The target is a VOC domain-containing protein from Actinoplanes.

Target sequence: MTVRGLRRIIVSVAELDPALHLYRDALGFVEQYRAGDVVMLQVPDGDLQLLLHQRPPTPGMAGVAAALLVDDVDAMTAAAERAGAIIAAPPADQPWGERQSVLTDPDGHVLCLVSPANG

Starting binder sequence: MSDDDNKIVELTKDVKFKDIDGDEQEFTVKVKVKGGSPEKLRMGYMELQSNLIERVGRIQERKRRRRLERERR

This is the structural model for those sequences.
Amino acid sequence: MTVRGLRRIIVSVAELDPALHLYRDALGFVEQYRAGDVVMLQVPDGDLQLLLHQRPPTPGMAGVAAALLVDDVDAMTAAAERAGAIIAAPPADQPWGERQSVLTDPDGHVLCLVSPANG
Amino acid sequence: MSDDDNKIVELTKDVKFKDIDGDEQEFTVKVKVKGGSPEKLRMGYMELQSNLIERVGRIQERKRRRRLERERR
Repeated sequence: MTVRGLRRIIVSVAELDPALHLYRDALGFVEQYRAGDVVMLQVPDGDLQLLLHQRPPTPGMAGVAAALLVDDVDAMTAAAERAGAIIAAPPADQPWGERQSVLTDPDGHVLCLVSPANG
Repeated sequence: MSDDDNKIVELTKDVKFKDIDGDEQEFTVKVKVKGGSPEKLRMGYMELQSNLIERVGRIQERKRRRRLERERR
């Protein structure tokens, strides 16, 4: 039972256009979707997603969160809790087709565990 | 514009968890979605979850910082 990789980075941004100039136009992430205050980007040669979320400036490190790809969110969430993580949202199927939990490490950094949708 | 483009759906999620100090934390995150298409609803739900993630991070970071300040005394 191991982490398979990084699935998603979630980044709070004050304004989408300057962020897209960096992430999409300069760094080469490919825009997949946009709606409301979010834009989903993806690396050109892989599955890693970058979700830009326009919202008021977030103080500290809460403005960036990682989603780690795992095979079994339920088992890994239980293991993480035994290892000192606090479970902020237990494993649940999400409307976009993934199963996800939300946890924090002992220093308060947010991590998500995600599994691909069945299917 | 179609009638679907003018619809507003409010998505909500109630969150309850025990923070690093053992205190019960409760909050609600909300997103308004205009246009109602399946794609916009999916992105709305991702936005809702992103709001949950950020709020949890802010709560825990603030609690950690305050704990460290108390321990200096």

All structures and binding outcomes here are predictions from modelled interfaces, and none was measured.

## Mutant 1

F17T + E47L was predicted to weaken binding sharply. In the starting template, the binder's strand residue Phe17 lay against target Ala88, while its helix residue Glu47 rested on target Val38 and His53, near the like-charged Asp37. Removing that charge looked reasonable, but the mutant could not be placed reliably, so neither change could be singled out.

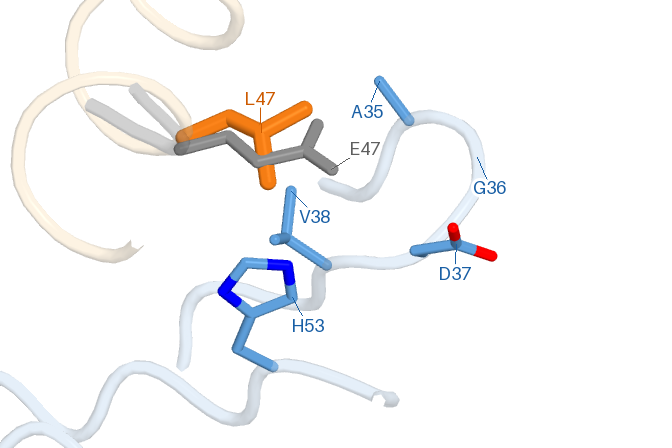
E47L near target Asp37, Val38 and His53, with the old side chain gray, the new one orange and target residues blue. Here and below, any dashes link polar atoms that lie close in one sampled model; the text goes by what most predictions agree on, which may be fewer bonds.

## Mutant 2

With S50R + I53M, predicted binding became far weaker, and no dependable complex emerged. Binder Ser50 had hydrogen-bonded to target His53 and Arg55, and binder Ile53 had sat against target Val102, Val110 and Cys112. A long, positive arginine may have fitted poorly beside Arg55, and methionine may have lacked isoleucine's compact fit.

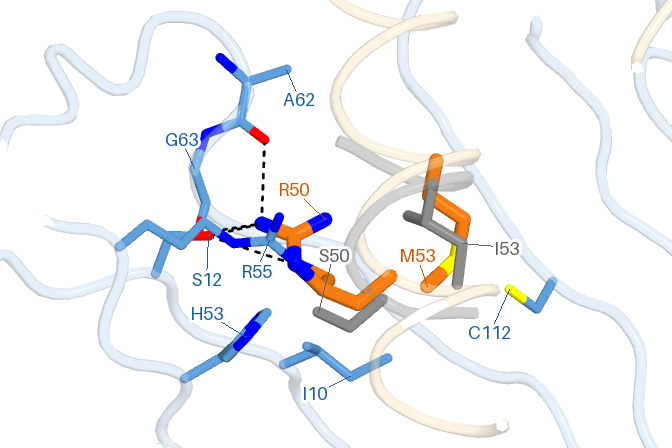
S50R + I53M with target His53, Arg55 and Cys112.

## Mutant 3

D19E + I20F + E47D was also predicted to weaken binding greatly, leaving the pose uncertain. Binder Asp19 had only grazed target Ile86, which loop residue Ile20 contacted properly. Phenylalanine added bulk there, while Asp47 shortened the helix side chain without removing its negative charge. The cause remained unclear.

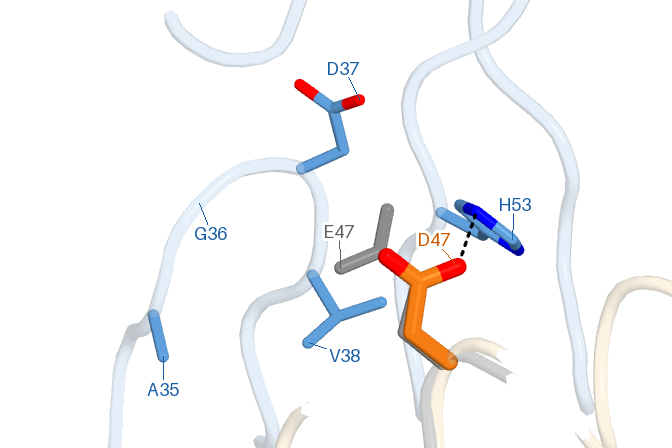
E47D beside target Asp37, Val38 and His53.

## Mutant 4

I20L + M43Y was predicted to strengthen binding and became the template. Binder Leu20 kept target Ile86 and also reached the target's Asp107 and Gly108. On the helix, Tyr43 retained target Tyr33 and exchanged Ala35 for Met40.

Leucine's branching may have suited the target loop better, and an aromatic ring was a plausible partner for Tyr33, though their contributions were not separated. The gain came despite the loss of a salt bridge from binder Arg64 to target Asp107.

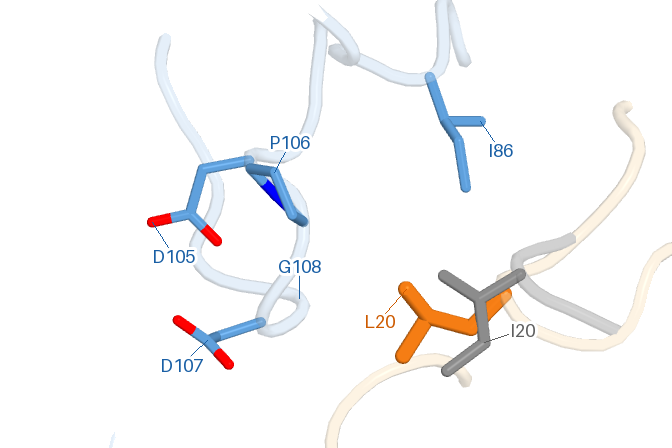
I20L among target Ile86, Asp107 and Gly108.

## Mutant 5

K40E + E54K weakened predicted binding. Binder position 40 only brushed target Tyr33 with either residue. On the helix, Lys54 kept the contact that Glu54 had made with target Arg55 and added hydrogen bonds to target Thr58 and the Pro56 backbone. It also put a positive charge beside Arg55, and that repulsion may have outweighed the new bonds.

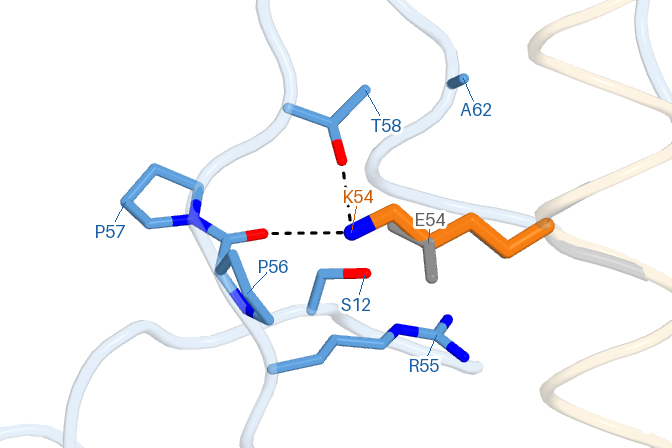
E54K near target Arg55, Pro56 and Thr58.

## Mutant 6

Y45G + E61D was predicted to strengthen binding, and both changes were carried forward. Binder Tyr45 had covered target Pro95 and Trp96, which glycine hardly reached. Asp61 kept the helix in contact with target Met61.

Elsewhere, binder Lys13 gained a hydrogen bond to target Gln94, Met46 reached target Leu51, and Tyr43 moved from target Met40 to Ala35. Removing the ring may have let the helix settle differently, but the changed residues' own contacts did not explain the gain.

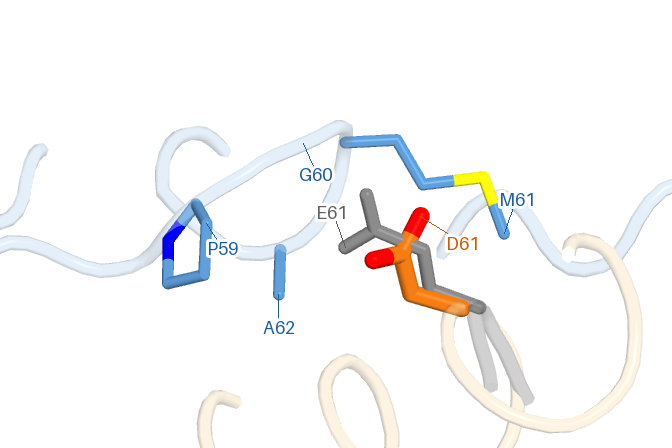
E61D beside target Gly60, Met61 and Ala62.

## Mutant 7

L20Y + M46Y + Q49F brought a large predicted loss of binding. Binder Tyr20 left target Asp107 and Gly108 for Pro106, hydrogen-bonding to its backbone. Tyr46 kept target Met40 and Trp96 but traded Leu51 for Arg8. Phe49 lay against target Gln94, Trp96 and Val102 and could not replace Gln49's hydrogen bond to target Gln100. The added rings found partners, but perhaps at the cost of better-fitting interactions.

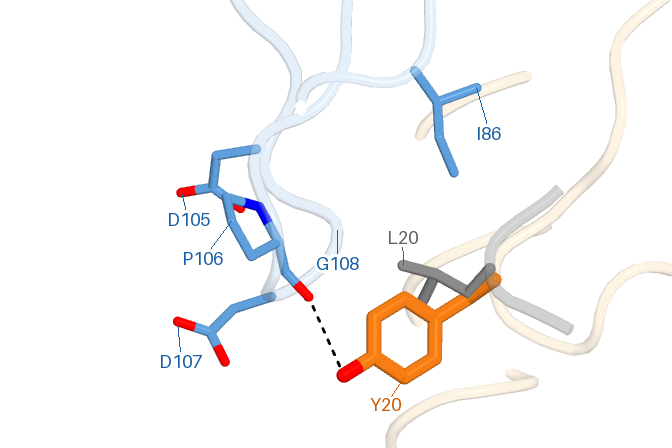
L20Y with target Pro106, Asp107 and Gly108.

## Mutant 8

Although chemically conservative, F17L + R42K was predicted to weaken binding substantially. Binder Leu17 scarcely reached target Ala88, where phenylalanine had rested. Arg42 had spanned target Pro95 and Trp96, whereas lysine kept only Trp96. Both replacements gave up a flat group, an aromatic ring or a guanidinium, which probably covered these surfaces better.

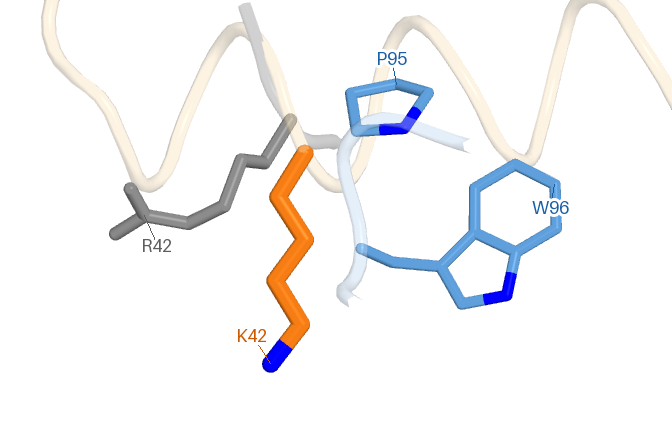
R42K next to target Pro95 and Trp96.

## Mutant 9

G36S + Q49S + E54N strengthened predicted binding and gave the next template. Binder Ser36, in a loop, had no stable target contact, like the glycine before it. Ser49 preserved the contact with target Trp96 and the hydrogen bond to Gln100 with a smaller side chain. Asn54 stayed against target Arg55 and kept the bond to Thr58 that Glu54 made in the preceding template.

Binder Met46 also picked up target Arg8. Shorter polar side chains may have held the same bonds with less flexibility to lose, but no change could be credited alone.

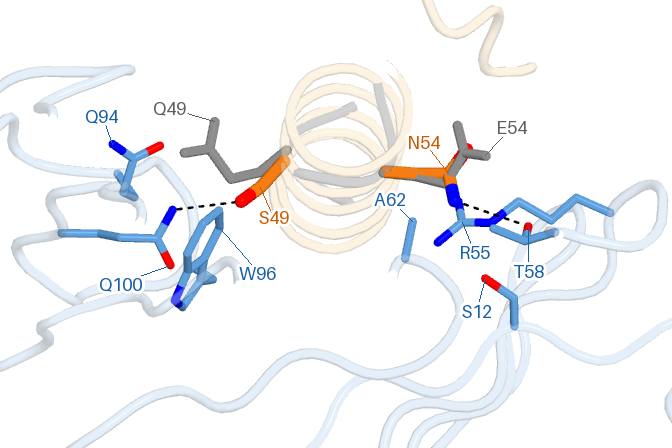
Q49S + E54N with target Arg55, Thr58, Trp96 and Gln100.

## Mutant 10

Predicted binding weakened steeply with K18M + L20E. Binder position 18 remained at the fringe of target Ile86. Glu20 lost leucine's fit against target Asp107 and Gly108 and merely skimmed Ile86 and Pro106. Putting a carboxylate in place of a hydrophobic side chain near Asp107 seemed the likelier problem.

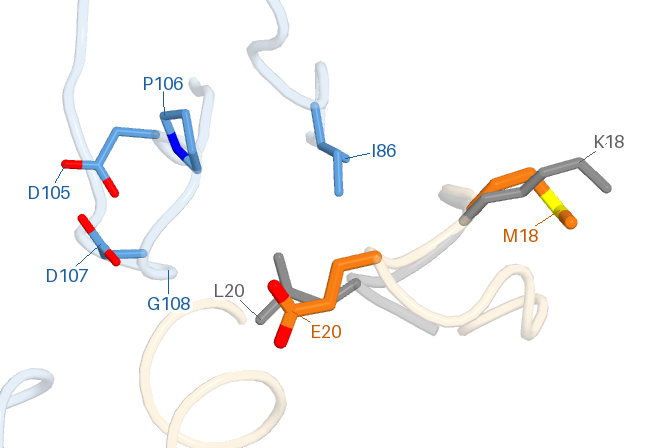
K18M + L20E near target Ile86, Pro106 and Asp107.

## Mutant 11

G57V + R64K was predicted to weaken binding severely, and no trustworthy pose was found. Binder Gly57 had been just within reach of target Ala62 and Val110, so valine may have crowded the helix against them. Lys64 replaced an arginine that had lain on target Met61, and its share of the loss was unknown.

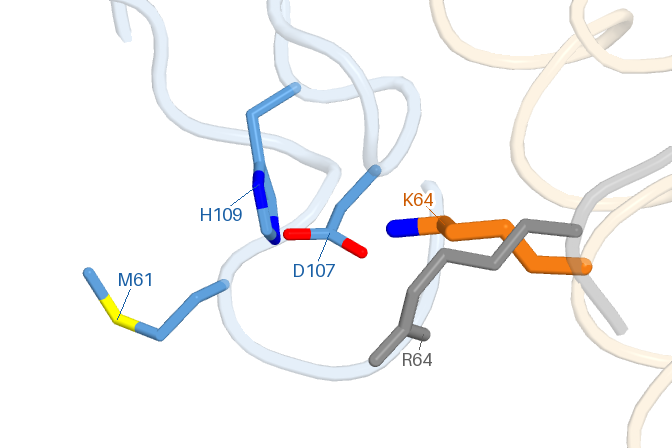
R64K near target Met61 and Asp107.

## Mutant 12

For L41Y + N51D + D61K, the prediction was much weaker binding with no settled complex. Binder Leu41 had been marginal to target Pro95, and Asn51 to target His53 and Arg55, while Asp61 had contacted target Met61. The mutant added a ring, introduced one charge and reversed another, and the old contacts did not show which mattered.

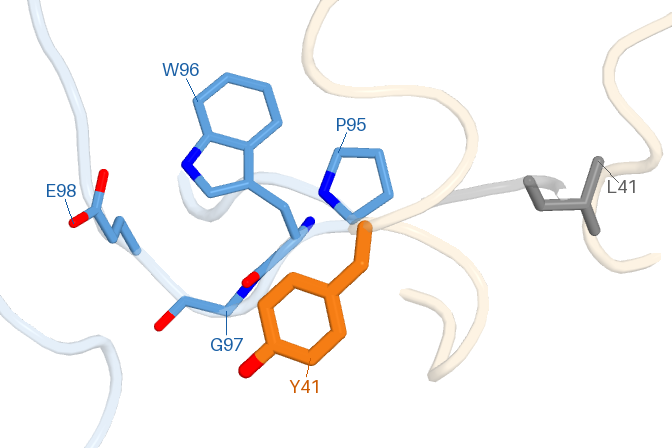
L41Y near target Pro95 and Trp96, with the mutant overlaid on the template's pose.

## Mutant 13

S49F + S50Q + R64F was predicted to weaken binding heavily, again without a reliable pose. It removed the binder hydroxyls that served target Gln100, His53 and Arg55, along with the arginine resting on target Met61. Larger residues at 49 and 50 may have both disrupted hydrogen bonds and held the helix away.

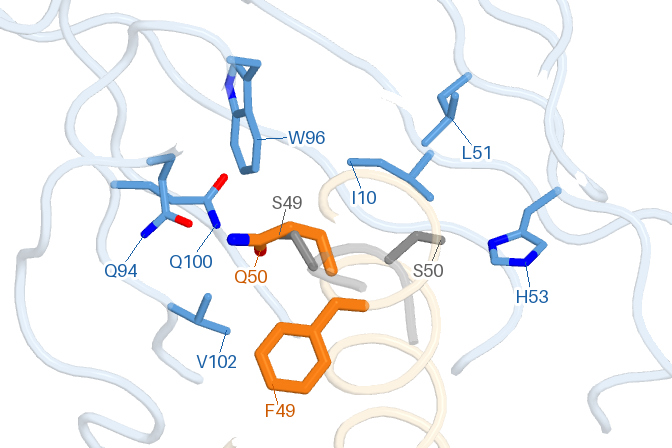
S49F + S50Q overlaid on the template's pose, with target His53, Trp96 and Gln100.

## Mutant 14

Y43L + N54D led to far weaker predicted binding. Binder Leu43 still touched target Tyr33 and Ala35, though without a ring. Asp54 formed a salt bridge with target Arg55 but lost asparagine's hydrogen bond to Thr58. Binder Met46 also left target Leu51, and Arg64 left target Met61. An attractive charge pair evidently did not compensate for the rest.

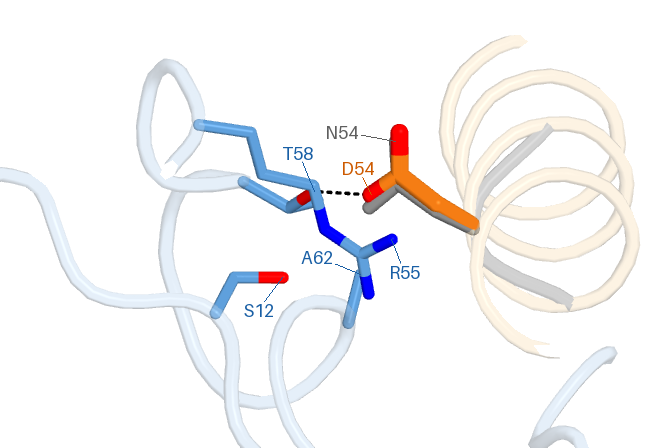
N54D with target Arg55 and Thr58.

## Mutant 15

R58Y + R67K was predicted to weaken binding. On the binder helix, Arg58 had hydrogen-bonded to target Thr58 and the Pro57 backbone, whereas tyrosine only glanced off target Thr58 and Ala62. Lys67 lost a faint contact with target Pro106. The missing hydrogen bonds were the more plausible cause, since arginine's reach and donors suit a loop backbone.

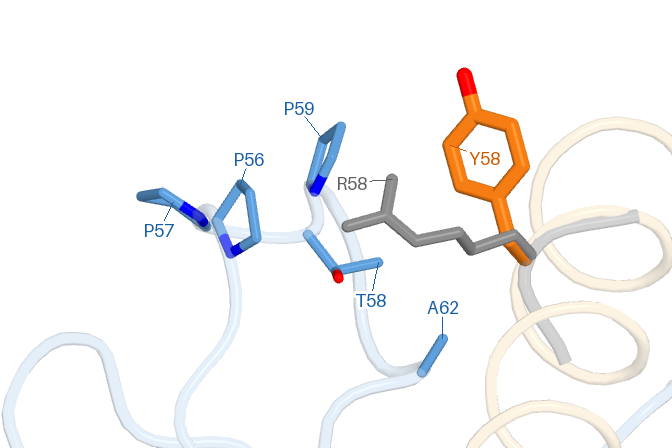
R58Y beside target Pro57, Thr58 and Ala62.

## Mutant 16

A large drop in predicted binding followed Y43E + S49F. Binder Glu43 stayed against target Tyr33 and Ala35, but brought charge to a largely nonpolar patch. Phe49 contacted target Trp96, Gln100 and Val102 without the hydrogen bond to Gln100, and binder Leu52 lost target Ala89. Phe49 had fared badly in mutants 7 and 13 too, suggesting a preference for a polar residue, though it never appeared alone.

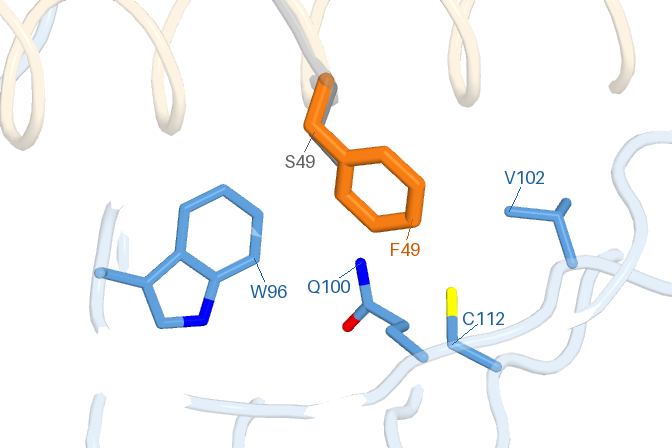
S49F among target Trp96, Gln100 and Val102.

## Mutant 17

K16H + I53Q was predicted to weaken binding by a wide margin. Binder position 16 stayed peripheral to target Ala88. Gln53 had the same target neighbors as isoleucine, Val102, Val110 and Cys112, but placing an amide on that hydrophobic patch probably cost more than it returned. Farther along the helix, binder Arg42, Tyr43 and Met46 each lost some packing.

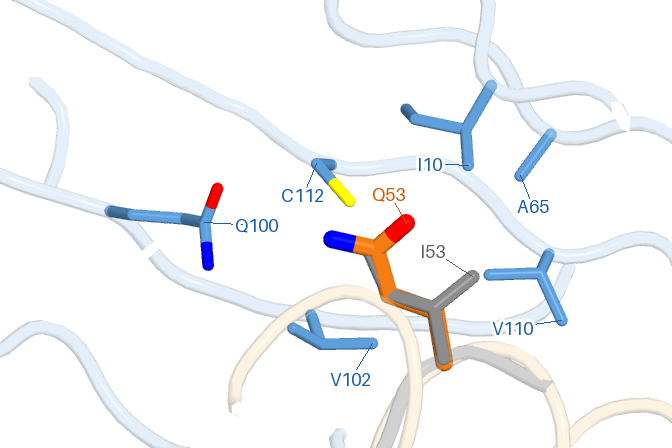
I53Q against target Val102, Val110 and Cys112.

## Mutant 18

K18R + D61A left predicted binding much weaker. Binder Arg18, like lysine, made little contact with target Ile86. Ala61 lost aspartate's contact with target Met61 and only brushed Ala62, so it may have been too short to engage that loop.

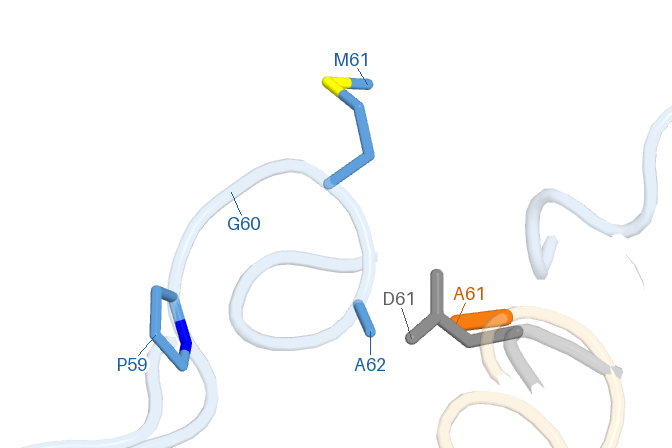
D61A near target Met61 and Ala62.

## The final design and what the target favors

The best design was mutant 9, carrying I20L + G36S + M43Y + Y45G + Q49S + E54N + E61D. It had a confidently modelled interface and was predicted to bind far more strongly than the starting binder.

Final binder sequence: MSDDDNKIVELTKDVKFKDLDGDEQEFTVKVKVKGSSPEKLRYGGMELSSNLINRVGRIQDRKRRRRLERERR

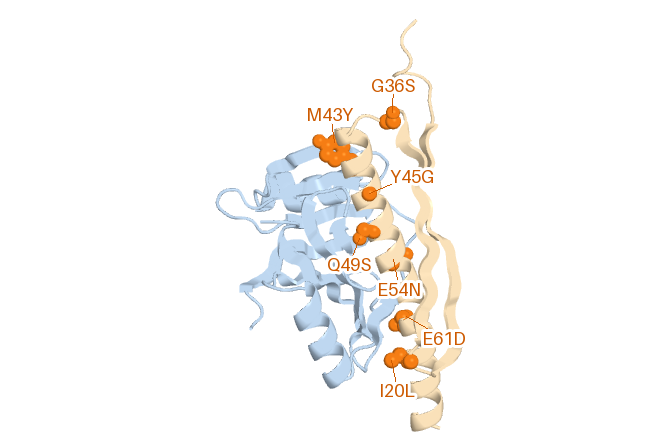
The final complex, with the target pale blue, the binder pale orange and side chains that differ from the start as orange spheres.

Every mutant combined changes, so preferences at single positions remained inferences. The predictions favored a binder helix with hydrophobic side chains on the target's strands: Ile53 on Val102, Val110 and Cys112, Met46 among Arg8, Met40, Leu51 and Trp96, and Tyr43 on Tyr33 and Ala35. Binder Leu52 and Val56 covered target Ala89 and Ala88, and Arg42 spanned target Pro95 and Trp96. Outside the helix, the favored binder residues were aromatic Phe17 on target Ala88 and aliphatic Leu20 at target Asp107 and Gly108.

The polar sites favored small, neutral binder residues: Ser49 for target Gln100, Ser50 for His53 and Arg55, and Asn54 for Thr58. Binder Arg58 and Gln60 added hydrogen bonds to target Thr58 and Thr104 respectively, while Asp61 and Arg64 rested on target Met61.

On the binder, the predictions argued against bulk at 49, 50 and 57, rings or negative charge at 20, polar replacements at 43 and 53, and lysine or alanine at 61. Extra contacts or a new salt bridge did not ensure stronger predicted binding, and the favored designs matched each side chain's size and polarity to its patch of the target.